The target is an L,D-transpeptidase catalytic domain-containing protein from Solirubrobacterales, and the sequence used may be one domain of it.

Target: MKPAVTYATLQRRYSTVLTVSKSEFKLRVFKRLKFSKSYGVAVGQPAYPTPSGRFAIQNKQVNPTWSVPNSPWAGELAGTTVQGGTAANPLKARWMGIVNGVGIHGTGEEYSIGSRASHGCIRMRVADVIDLYPRVPVGTTVLIR

The starting design is a 65-residue minibinder that contacts it through two helices.

Starting binder: ESEEIREIKSMMKHVRILIKKAEEKVKKEPGSKRKRRRLRNLRDMLLLLDYMLTFAKIEWKKANQ

Folding the sequences together gives this model.
């Protein structure tokens, strides 16, 4: 016999949930189905869209090393590694991985927040990603539309 | 249709009713921060439920088709 799905059941399953609205350029945190915080974001360009779907945070890193994708847009950096915490590293302060090299990270290009500017990742202001990071355990559900 | 989808839809129906009531209260007391906060919280909950429903339907279709 399967137990009924109730409000309390959903609250337990979704103890923390992130929603990302690509059209609003907004990331929201919900705790036990209740709104907690929101942040402005940048998302992927039309040519390199941030994926829509249901995901979970796979990994997290402070001052992340950047393993540059083997993609045409990466040019000569493709397949190389950039040390974390340096001016050359565009993944500022924090990384929260979602899928296939796409994740949430801080950006030095804070003017890009509110636009489709990245190659797929979700950019946040540095202060915002630092504030978000401790609220988001590995396994946190991420819903992107 | 799964039990999760049914429960989400039921919660959305109830929250929509609460939103309409909260909108009336804000209209009657436009300066009330408390009434505005309740309305915003209800709208945010509806937003989350809509996201959950979207992907619950996709997952159900994948599992059953």
């Amino acid at each position: 016999m399967k137990p009924a799905v109730t409000y309390a059941t959903l609250q337990r399953r979704y103890s923390t949930v992130l929603t990302v609205s690509k059209s609003e350029f907004k990331l929201r945190v919900f705790k036990r189905l209740k709104f907690s915080k929101s942040y402005g974001v940048a998302v992927g360009q039309p040519a390199y869209p941030t994926p829509s779907g249901r995901f979970a945070i796979q990994n997290k890193q402070v001052n992340p090393t950047w393993s540059v994708p083997n993609s045409p847009w990466a040019g000569e950096l493709a397949g190389t590694t950039v040390q974390g915490g340096t001016a050359a590293n565009p993944l500022k302060a924090r990384w929260m991985g979602i899928v296939n090299g796409v994740g949430i990270h801080g950006t030095g290009e804070e003017y890009s927040i509110g636009s489709r500017a990245s190659h797929g990742c979700i950019r946040m202001r540095v202060a915002d990603v630092i504030d978000l990071y401790p609220r988001v355990p590995v396994g946190t559900t991420v819903l992107i539309r | 249709e799964s039990e999760e989808i049914r429960e989400i839809k039921s919660m959305m129906k109830h929250v929509r009713i609460l939103i309409k009531k909260a909108e009336e209260k804000v209209k009657k007391e436009p300066g009330s921060k408390r009434k505005r906060r309740r309305l915003r919280n209800l709208r945010d909950m509806l937003l989350l439920l809509d996201y959950m429903l979207t992907f619950a339907k996709i997952e159900w279709k994948k599992a059953n088709q």

The target site spans an N-terminal stretch including Val5, Tyr7, Leu10 and Tyr14, and a strand surface including Val17, Thr19, Phe30, Phe35 and Leu143, with Arg28, Arg54 and Arg145 supplying positive charge. All structures and outcomes here are computed, with binding inferred from scoring modelled complexes rather than measured. Each variant alters the binder of the running best, and its substitutions carry forward only if it is superior.

## Variant 1

E4R+L48Q+Y51I alters both helices. Glu4 hydrogen-bonds to target Tyr14, Leu48 rests on target Val17, Phe30 and Leu33, and Tyr51 lies against target Thr19, Leu143 and Arg145 while hydrogen-bonding to the Val20 backbone. The variant is far inferior by the score and has no reliable pose. Glutamine probably suits the nonpolar patch poorly, and isoleucine cannot make tyrosine's hydrogen bond.

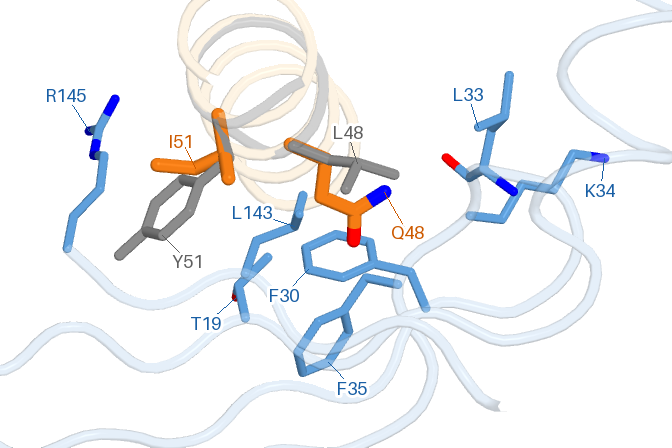
Y51I and L48Q are overlaid on the earlier pose near target Thr19, Phe30 and Leu143, with old side chains gray, new ones orange and target residues blue. Here and below, any dashes link polar atoms that lie close in one sampled model; the text counts only contacts that most of the models share.

## Variant 2

In E7D+D44A+D50E, the outgoing Glu7 touches target Val5, Asp44 meets target Phe30 and Phe35, and Asp50 forms a salt bridge with target Arg145. By the score, the variant is comparable to the start, which stays. Asp7 contacts target Thr6, Ala44 keeps both phenylalanine contacts, and Glu50 only grazes the arginine. Neither the charge at 44 nor this salt bridge appears essential.

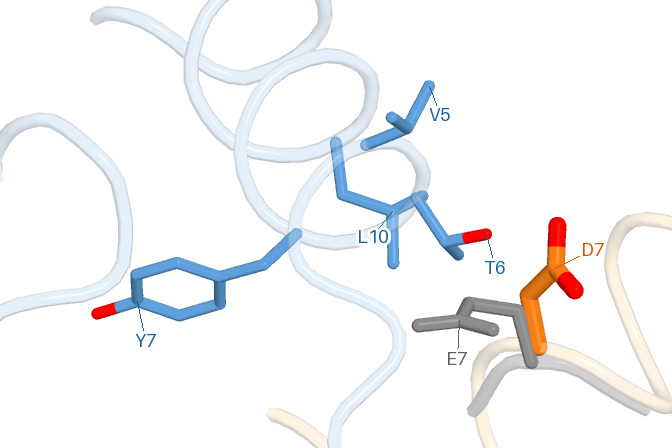
E7D is shown with target Val5, Thr6, Tyr7 and Leu10.

## Variant 3

E7D+Y51W+M52K replaces Glu7 beside target Val5, Tyr51 on the strands, and Met52, which lies against target Tyr14 and Leu33. The score rates it far inferior, and no dependable complex emerges. Since E7D was tolerated in variant 2, the likelier causes are an oversized ring at 51 or a charge against nonpolar surface at 52.

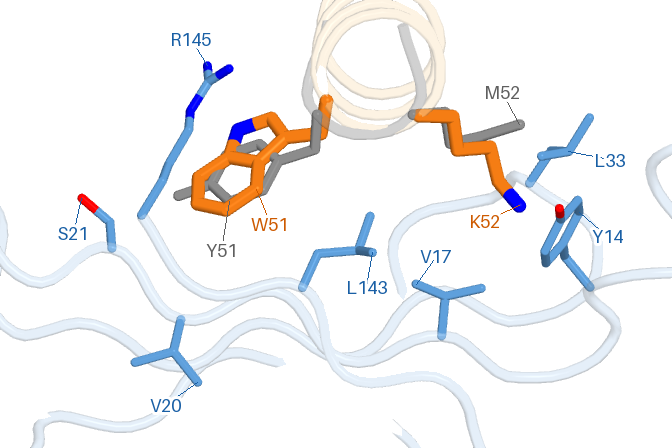
Y51W and M52K are shown with target Tyr14, Val20, Leu33 and Leu143.

## Variant 4

E7Y+L47Q+F55L changes the residues touching target Val5 and Arg28, along with Phe55, which covers target Gly53, Arg54 and Leu143 through Arg145. The result is far inferior by the score. Tyr7 gains a hydrogen bond to the target backbone, but Gln47 hardly reaches Arg28, and Leu55 retains only Gly53 and Leu143. Branched leucine may fit this surface less well than a flat ring.

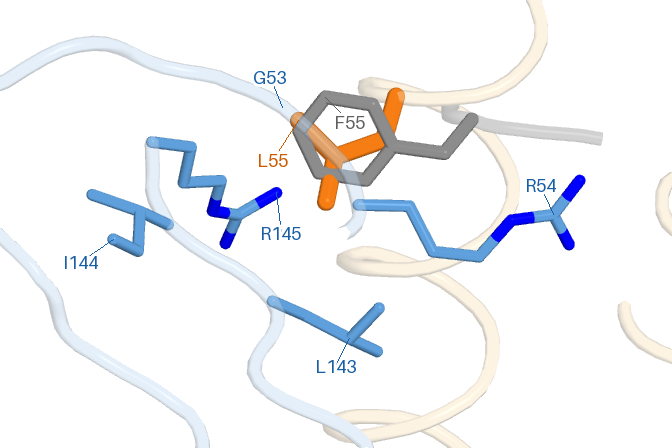
F55L is shown with target Gly53, Arg54, Leu143 and Arg145.

## Variant 5

Y51T+M52V+F55S replaces three large side chains that together reach from target Tyr14 and Leu33 to Leu143 and Arg145. Far inferior by the score, the variant cannot be placed with confidence. Shortening all three probably removes too much packing surface.

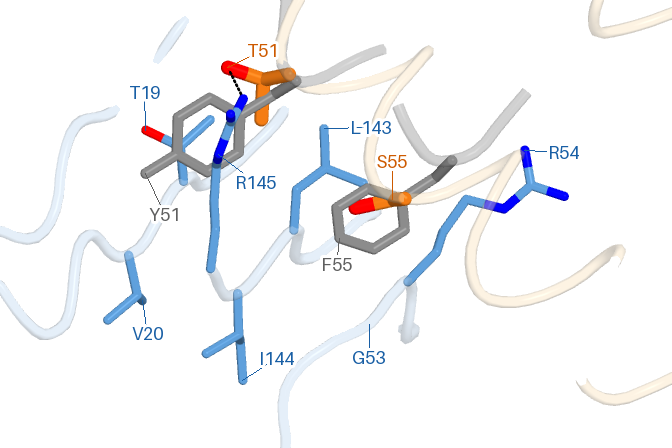
Y51T and F55S are shown with target Thr19, Gly53, Leu143 and Arg145.

## Variant 6

E3L+E4L+L48D exchanges the glutamates contacting target Val5 and Tyr14, and the leucine on target Val17, Phe30 and Leu33. The variant scores as far inferior, with its pose unresolved. Burying aspartate in that nonpolar patch would carry a high desolvation cost, a plausible cause.

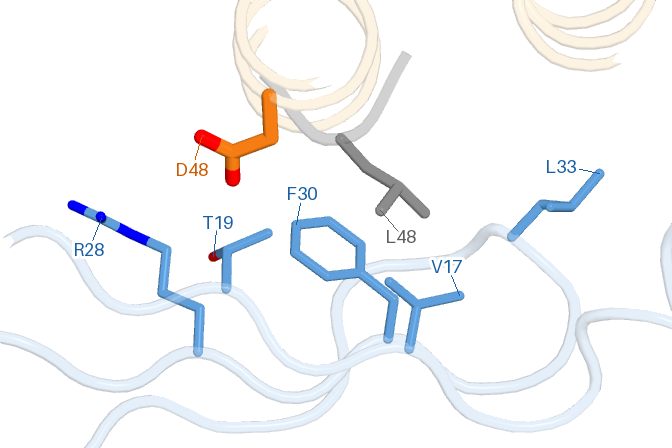
L48D is shown with target Val17, Phe30 and Leu33.

## Variant 7

E3Q+E4T+L48W changes the same residues, which face target Val5, Tyr14 and the Phe30 patch. It too is far inferior by the score and lacks a credible pose. Tryptophan is hydrophobic but may be too bulky for leucine's space.

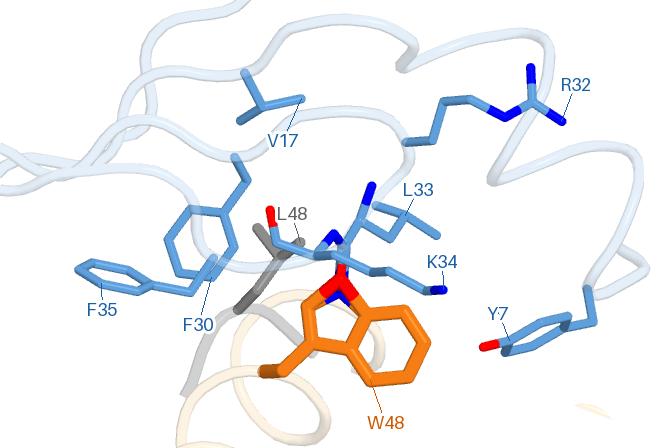
L48W is shown with target Val17, Phe30, Leu33 and Phe35.

## Variant 8

E3Q+E4K+L48I again replaces the partners of target Val5, Tyr14 and the Phe30 patch. The score marks it as inferior. Gln3 and Lys4 make no consistent contact, while Ile48 keeps target Phe30 and Leu33 but loses Val17. Isoleucine's different branching may matter, although the losses on the first helix could also contribute.

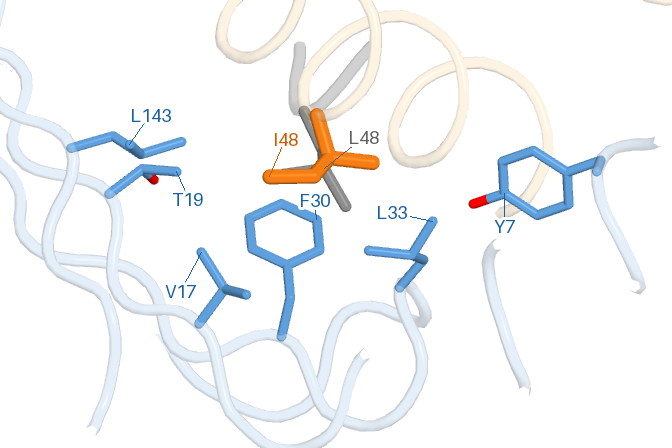
L48I is shown with target Val17, Phe30 and Leu33.

## Variant 9

M45R+T54D+F55Y replaces Met45 against target Tyr7, Thr54 hydrogen-bonded to target Arg145, and Phe55 over target Gly53 and Leu143. The variant is superior by the score and becomes the running best.

Arg45 hydrogen-bonds to target Tyr7 and the Leu33 backbone, and Asp54 forms a salt bridge with target Arg145. Tyr55 keeps most of the ring packing and adds hydrogen bonds to the target backbone at Gly53 and Ile144. Each new polar group finds a partner, which may explain the gain, but their shares cannot be separated.

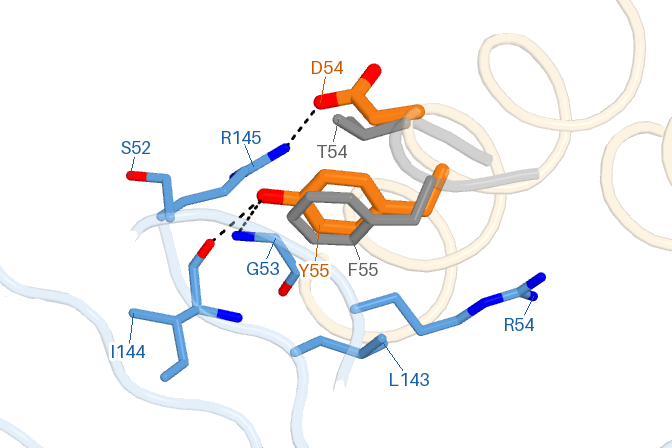
F55Y and T54D are shown with target Gly53, Ile144 and Arg145.

## Variant 10

E7Y+D44E+Y51L acts on the new running best. Here Glu7 contacts target Thr6, Tyr7 and Leu10, Asp44 pairs with target Arg28 beside Phe30 and Phe35, and Tyr51 bonds to the target's Val20 backbone. This combination is inferior by the score. Binder Tyr7 lacks a backbone hydrogen bond that Glu7 made, Glu44 only brushes target Phe35, and Leu51 still packs but loses the Val20 bond. Any of these losses could contribute.

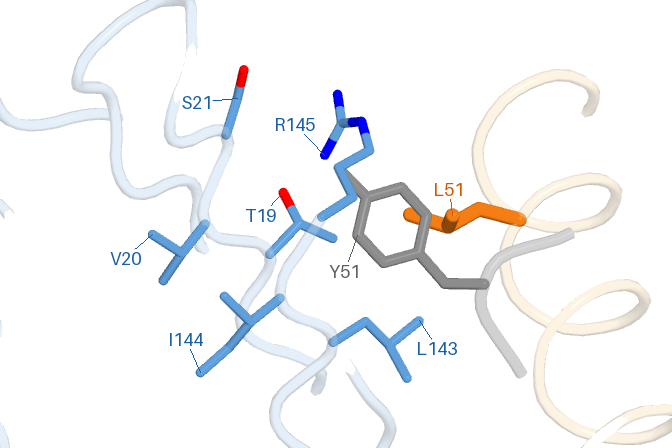
Y51L is shown with target Thr19, Val20, Leu143 and Arg145.

## Variant 11

N41I+D50Y+D54W replaces Asn41, which touches target Phe35, and both aspartates paired with target Arg145. By the score, it is far inferior. Ile41 and Tyr50 have no stable contacts, and Trp54 merely rests on the arginine. Losing both salt bridges probably costs more than that packing returns.

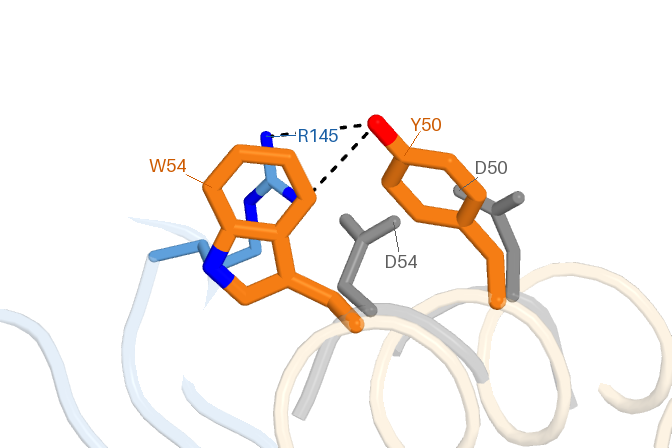
D54W and D50Y are shown with target Arg145.

## Variant 12

R45L+L48Y+Y51W alters Arg45, bonded to target Tyr7 and Leu33, Leu48 on the Phe30 patch, and Tyr51 by target Val20. The variant proves far inferior by the score, and its placement is uncertain. Two enlarged side chains may crowd the strands, while leucine cannot supply arginine's hydrogen bonds.

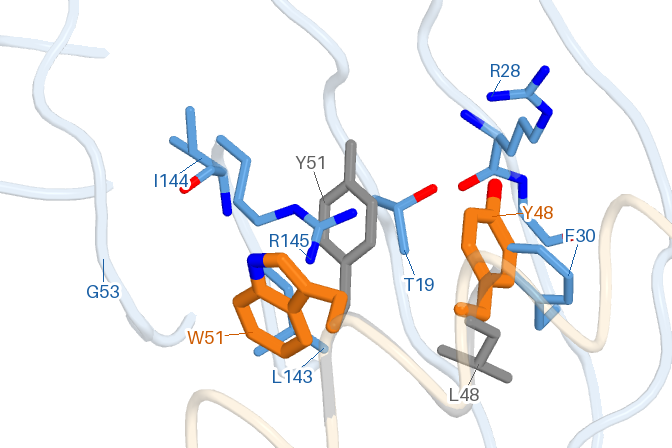
L48Y and Y51W are overlaid on the earlier pose near target Thr19, Phe30 and Leu143.

## Variant 13

E4R+E7R+Y55L replaces Glu4, now paired with target Arg13, Glu7 by target Tyr7 and Leu10, and Tyr55, bonded to target Gly53 and Ile144. The score places it far inferior, without a trustworthy pose. Added positive charge may repel target Arg13, and leucine at 55 may again fit poorly.

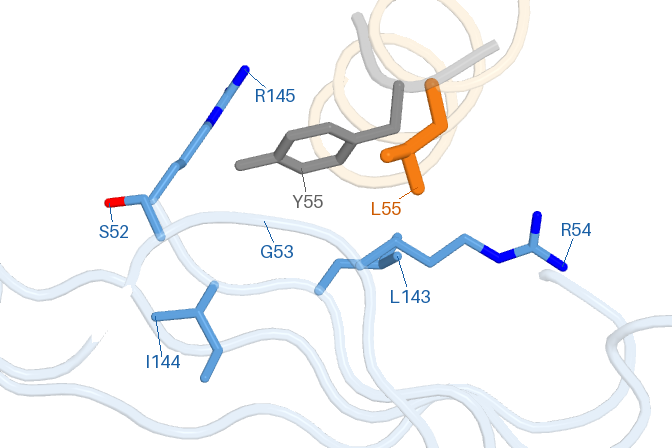
Y55L is shown with target Gly53, Arg54, Ile144 and Arg145.

## Variant 14

L48I+M52Y+D54W changes Leu48 on the Phe30 patch, Met52 against target Tyr14 and Leu33, and Asp54 opposite target Arg145. It is far inferior by the score, and the binder shifts. Ile48 stays on its patch, Tyr52 trades target Tyr14 for Arg13, and Trp54 lies on target Arg54. The two larger rings may be incompatible with the earlier pose.

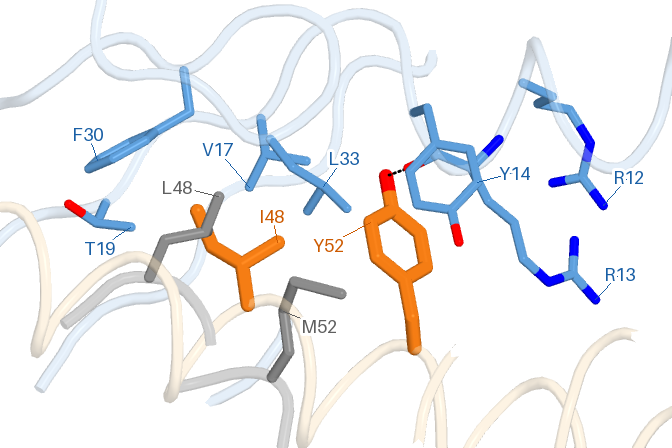
L48I and M52Y are shown with target Arg13, Tyr14, Phe30 and Leu33.

## Variant 15

I8L+D44P+Y55M replaces Ile8, which grazes target Leu10, Asp44, paired with target Arg28, and Tyr55, bonded to the target backbone. The score is essentially unchanged, so the running best stands. Leu8 remains marginal, Pro44 keeps target Phe30 and Phe35, and Met55 touches only target Gly53 and Arg54. The contacts do not explain why these losses cost so little, though flexible methionine may adapt better than leucine.

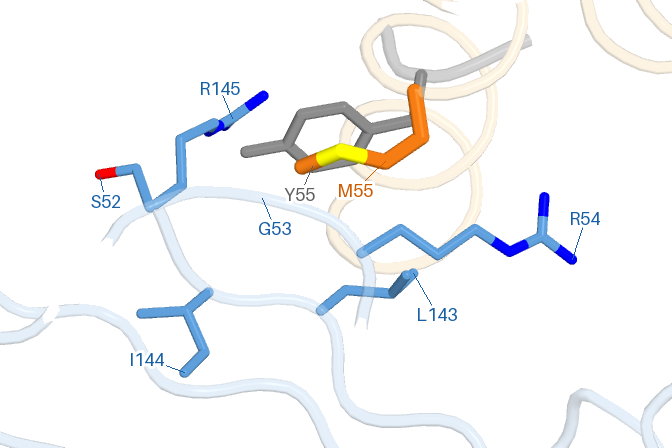
Y55M is shown with target Gly53, Arg54, Leu143 and Arg145.

## Variant 16

E4L+D44L+L47V removes the salt bridges from Glu4 to target Arg13 and from Asp44 to target Arg28, and shortens Leu47, which also touches Arg28. Superior by the score, this variant becomes the running best.

Leu4 lies against target Leu10, Leu44 covers target Arg28, Phe30 and Phe35, and Val47 makes no steady contact. Binder Arg45 now sits against the like-charged target Lys34. Leucine plausibly suits these nonpolar neighbours better than a carboxylate does, although no substitution is isolated.

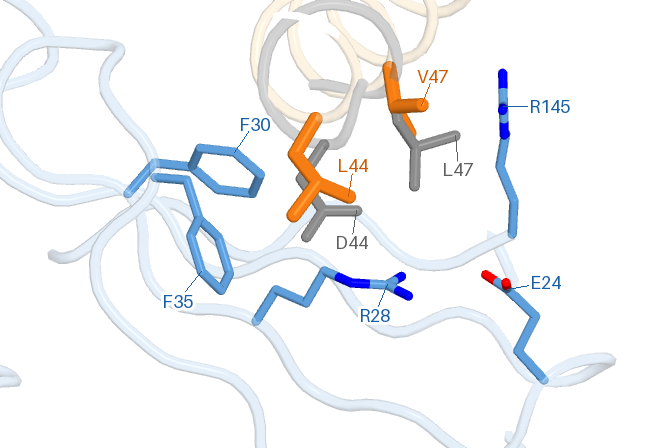
D44L and L47V are shown with target Arg28, Phe30 and Phe35.

## Variant 17

E3Y+N41Y+Y51A replaces Glu3 by target Ala4, Asn41 at the edge of target Phe35, and Tyr51 across target Thr19, Val20, Leu143 and Arg145. The outcome is far inferior by the score. Tyr3 scarcely touches target Val5 and Tyr41 packs against Phe35, but Ala51 retains only Arg145. Losing the ring and its hydrogen bond is the likeliest cause.

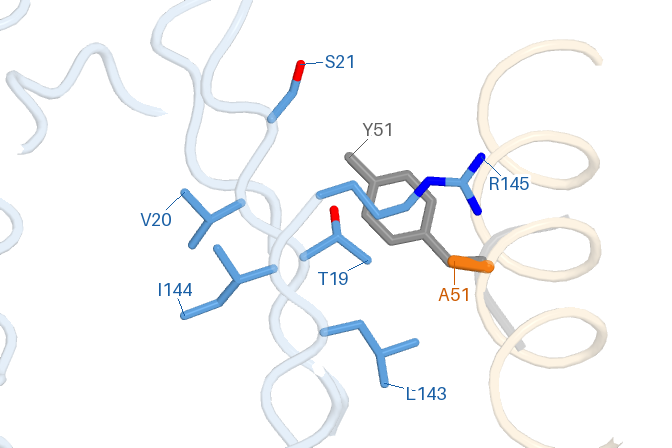
Y51A is shown with target Thr19, Val20, Leu143 and Arg145.

## The resulting design

Variant 16 is the overall best, carrying E4L+D44L+M45R+L47V+T54D+F55Y. It is far superior to the start by the score, and its interface is predicted with confidence.

Final binder: ESELIREIKSMMKHVRILIKKAEEKVKKEPGSKRKRRRLRNLRLRLVLLDYMLDYAKIEWKKANQ

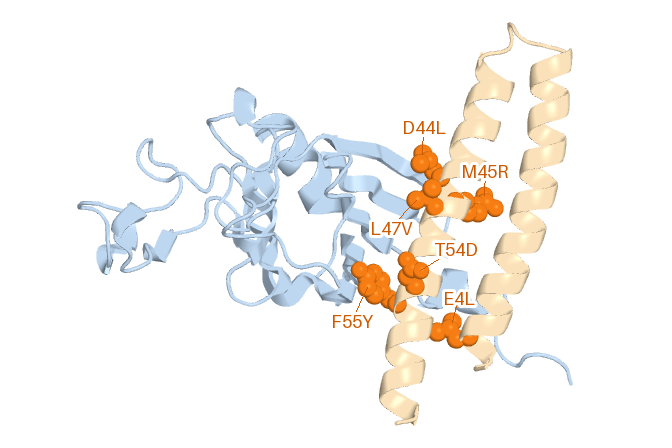
The final complex is shown with the target pale blue, the binder pale orange and side chains that differ from the start as orange spheres.

## What the target wants

The predictions favor an interface built on the binder's second helix, with Leu48 on target Val17, Phe30 and Leu33, Tyr51 packing on the strands and bonding to the target's Val20 backbone, and Met52 against target Tyr14 and Leu33. Every variant altering one of these is inferior, though always alongside other substitutions.

Around this core, the predictions favor leucines at binder positions 4 and 44, facing target Leu10 and the two phenylalanines, and aspartates at 50 and 54 for target Arg145. Tyrosine at 55 combines packing with backbone hydrogen bonds, although methionine appears tolerated. Position 44 also accepts alanine or proline, and 47 need not touch the target. Arg45 is retained, but its value is uncertain beside target Lys34.

The predictions disfavor polar, charged or bulky residues at 48, larger or smaller replacements for Tyr51, leucine at 55, tryptophan at 54, and added positive charge at 4 or 52.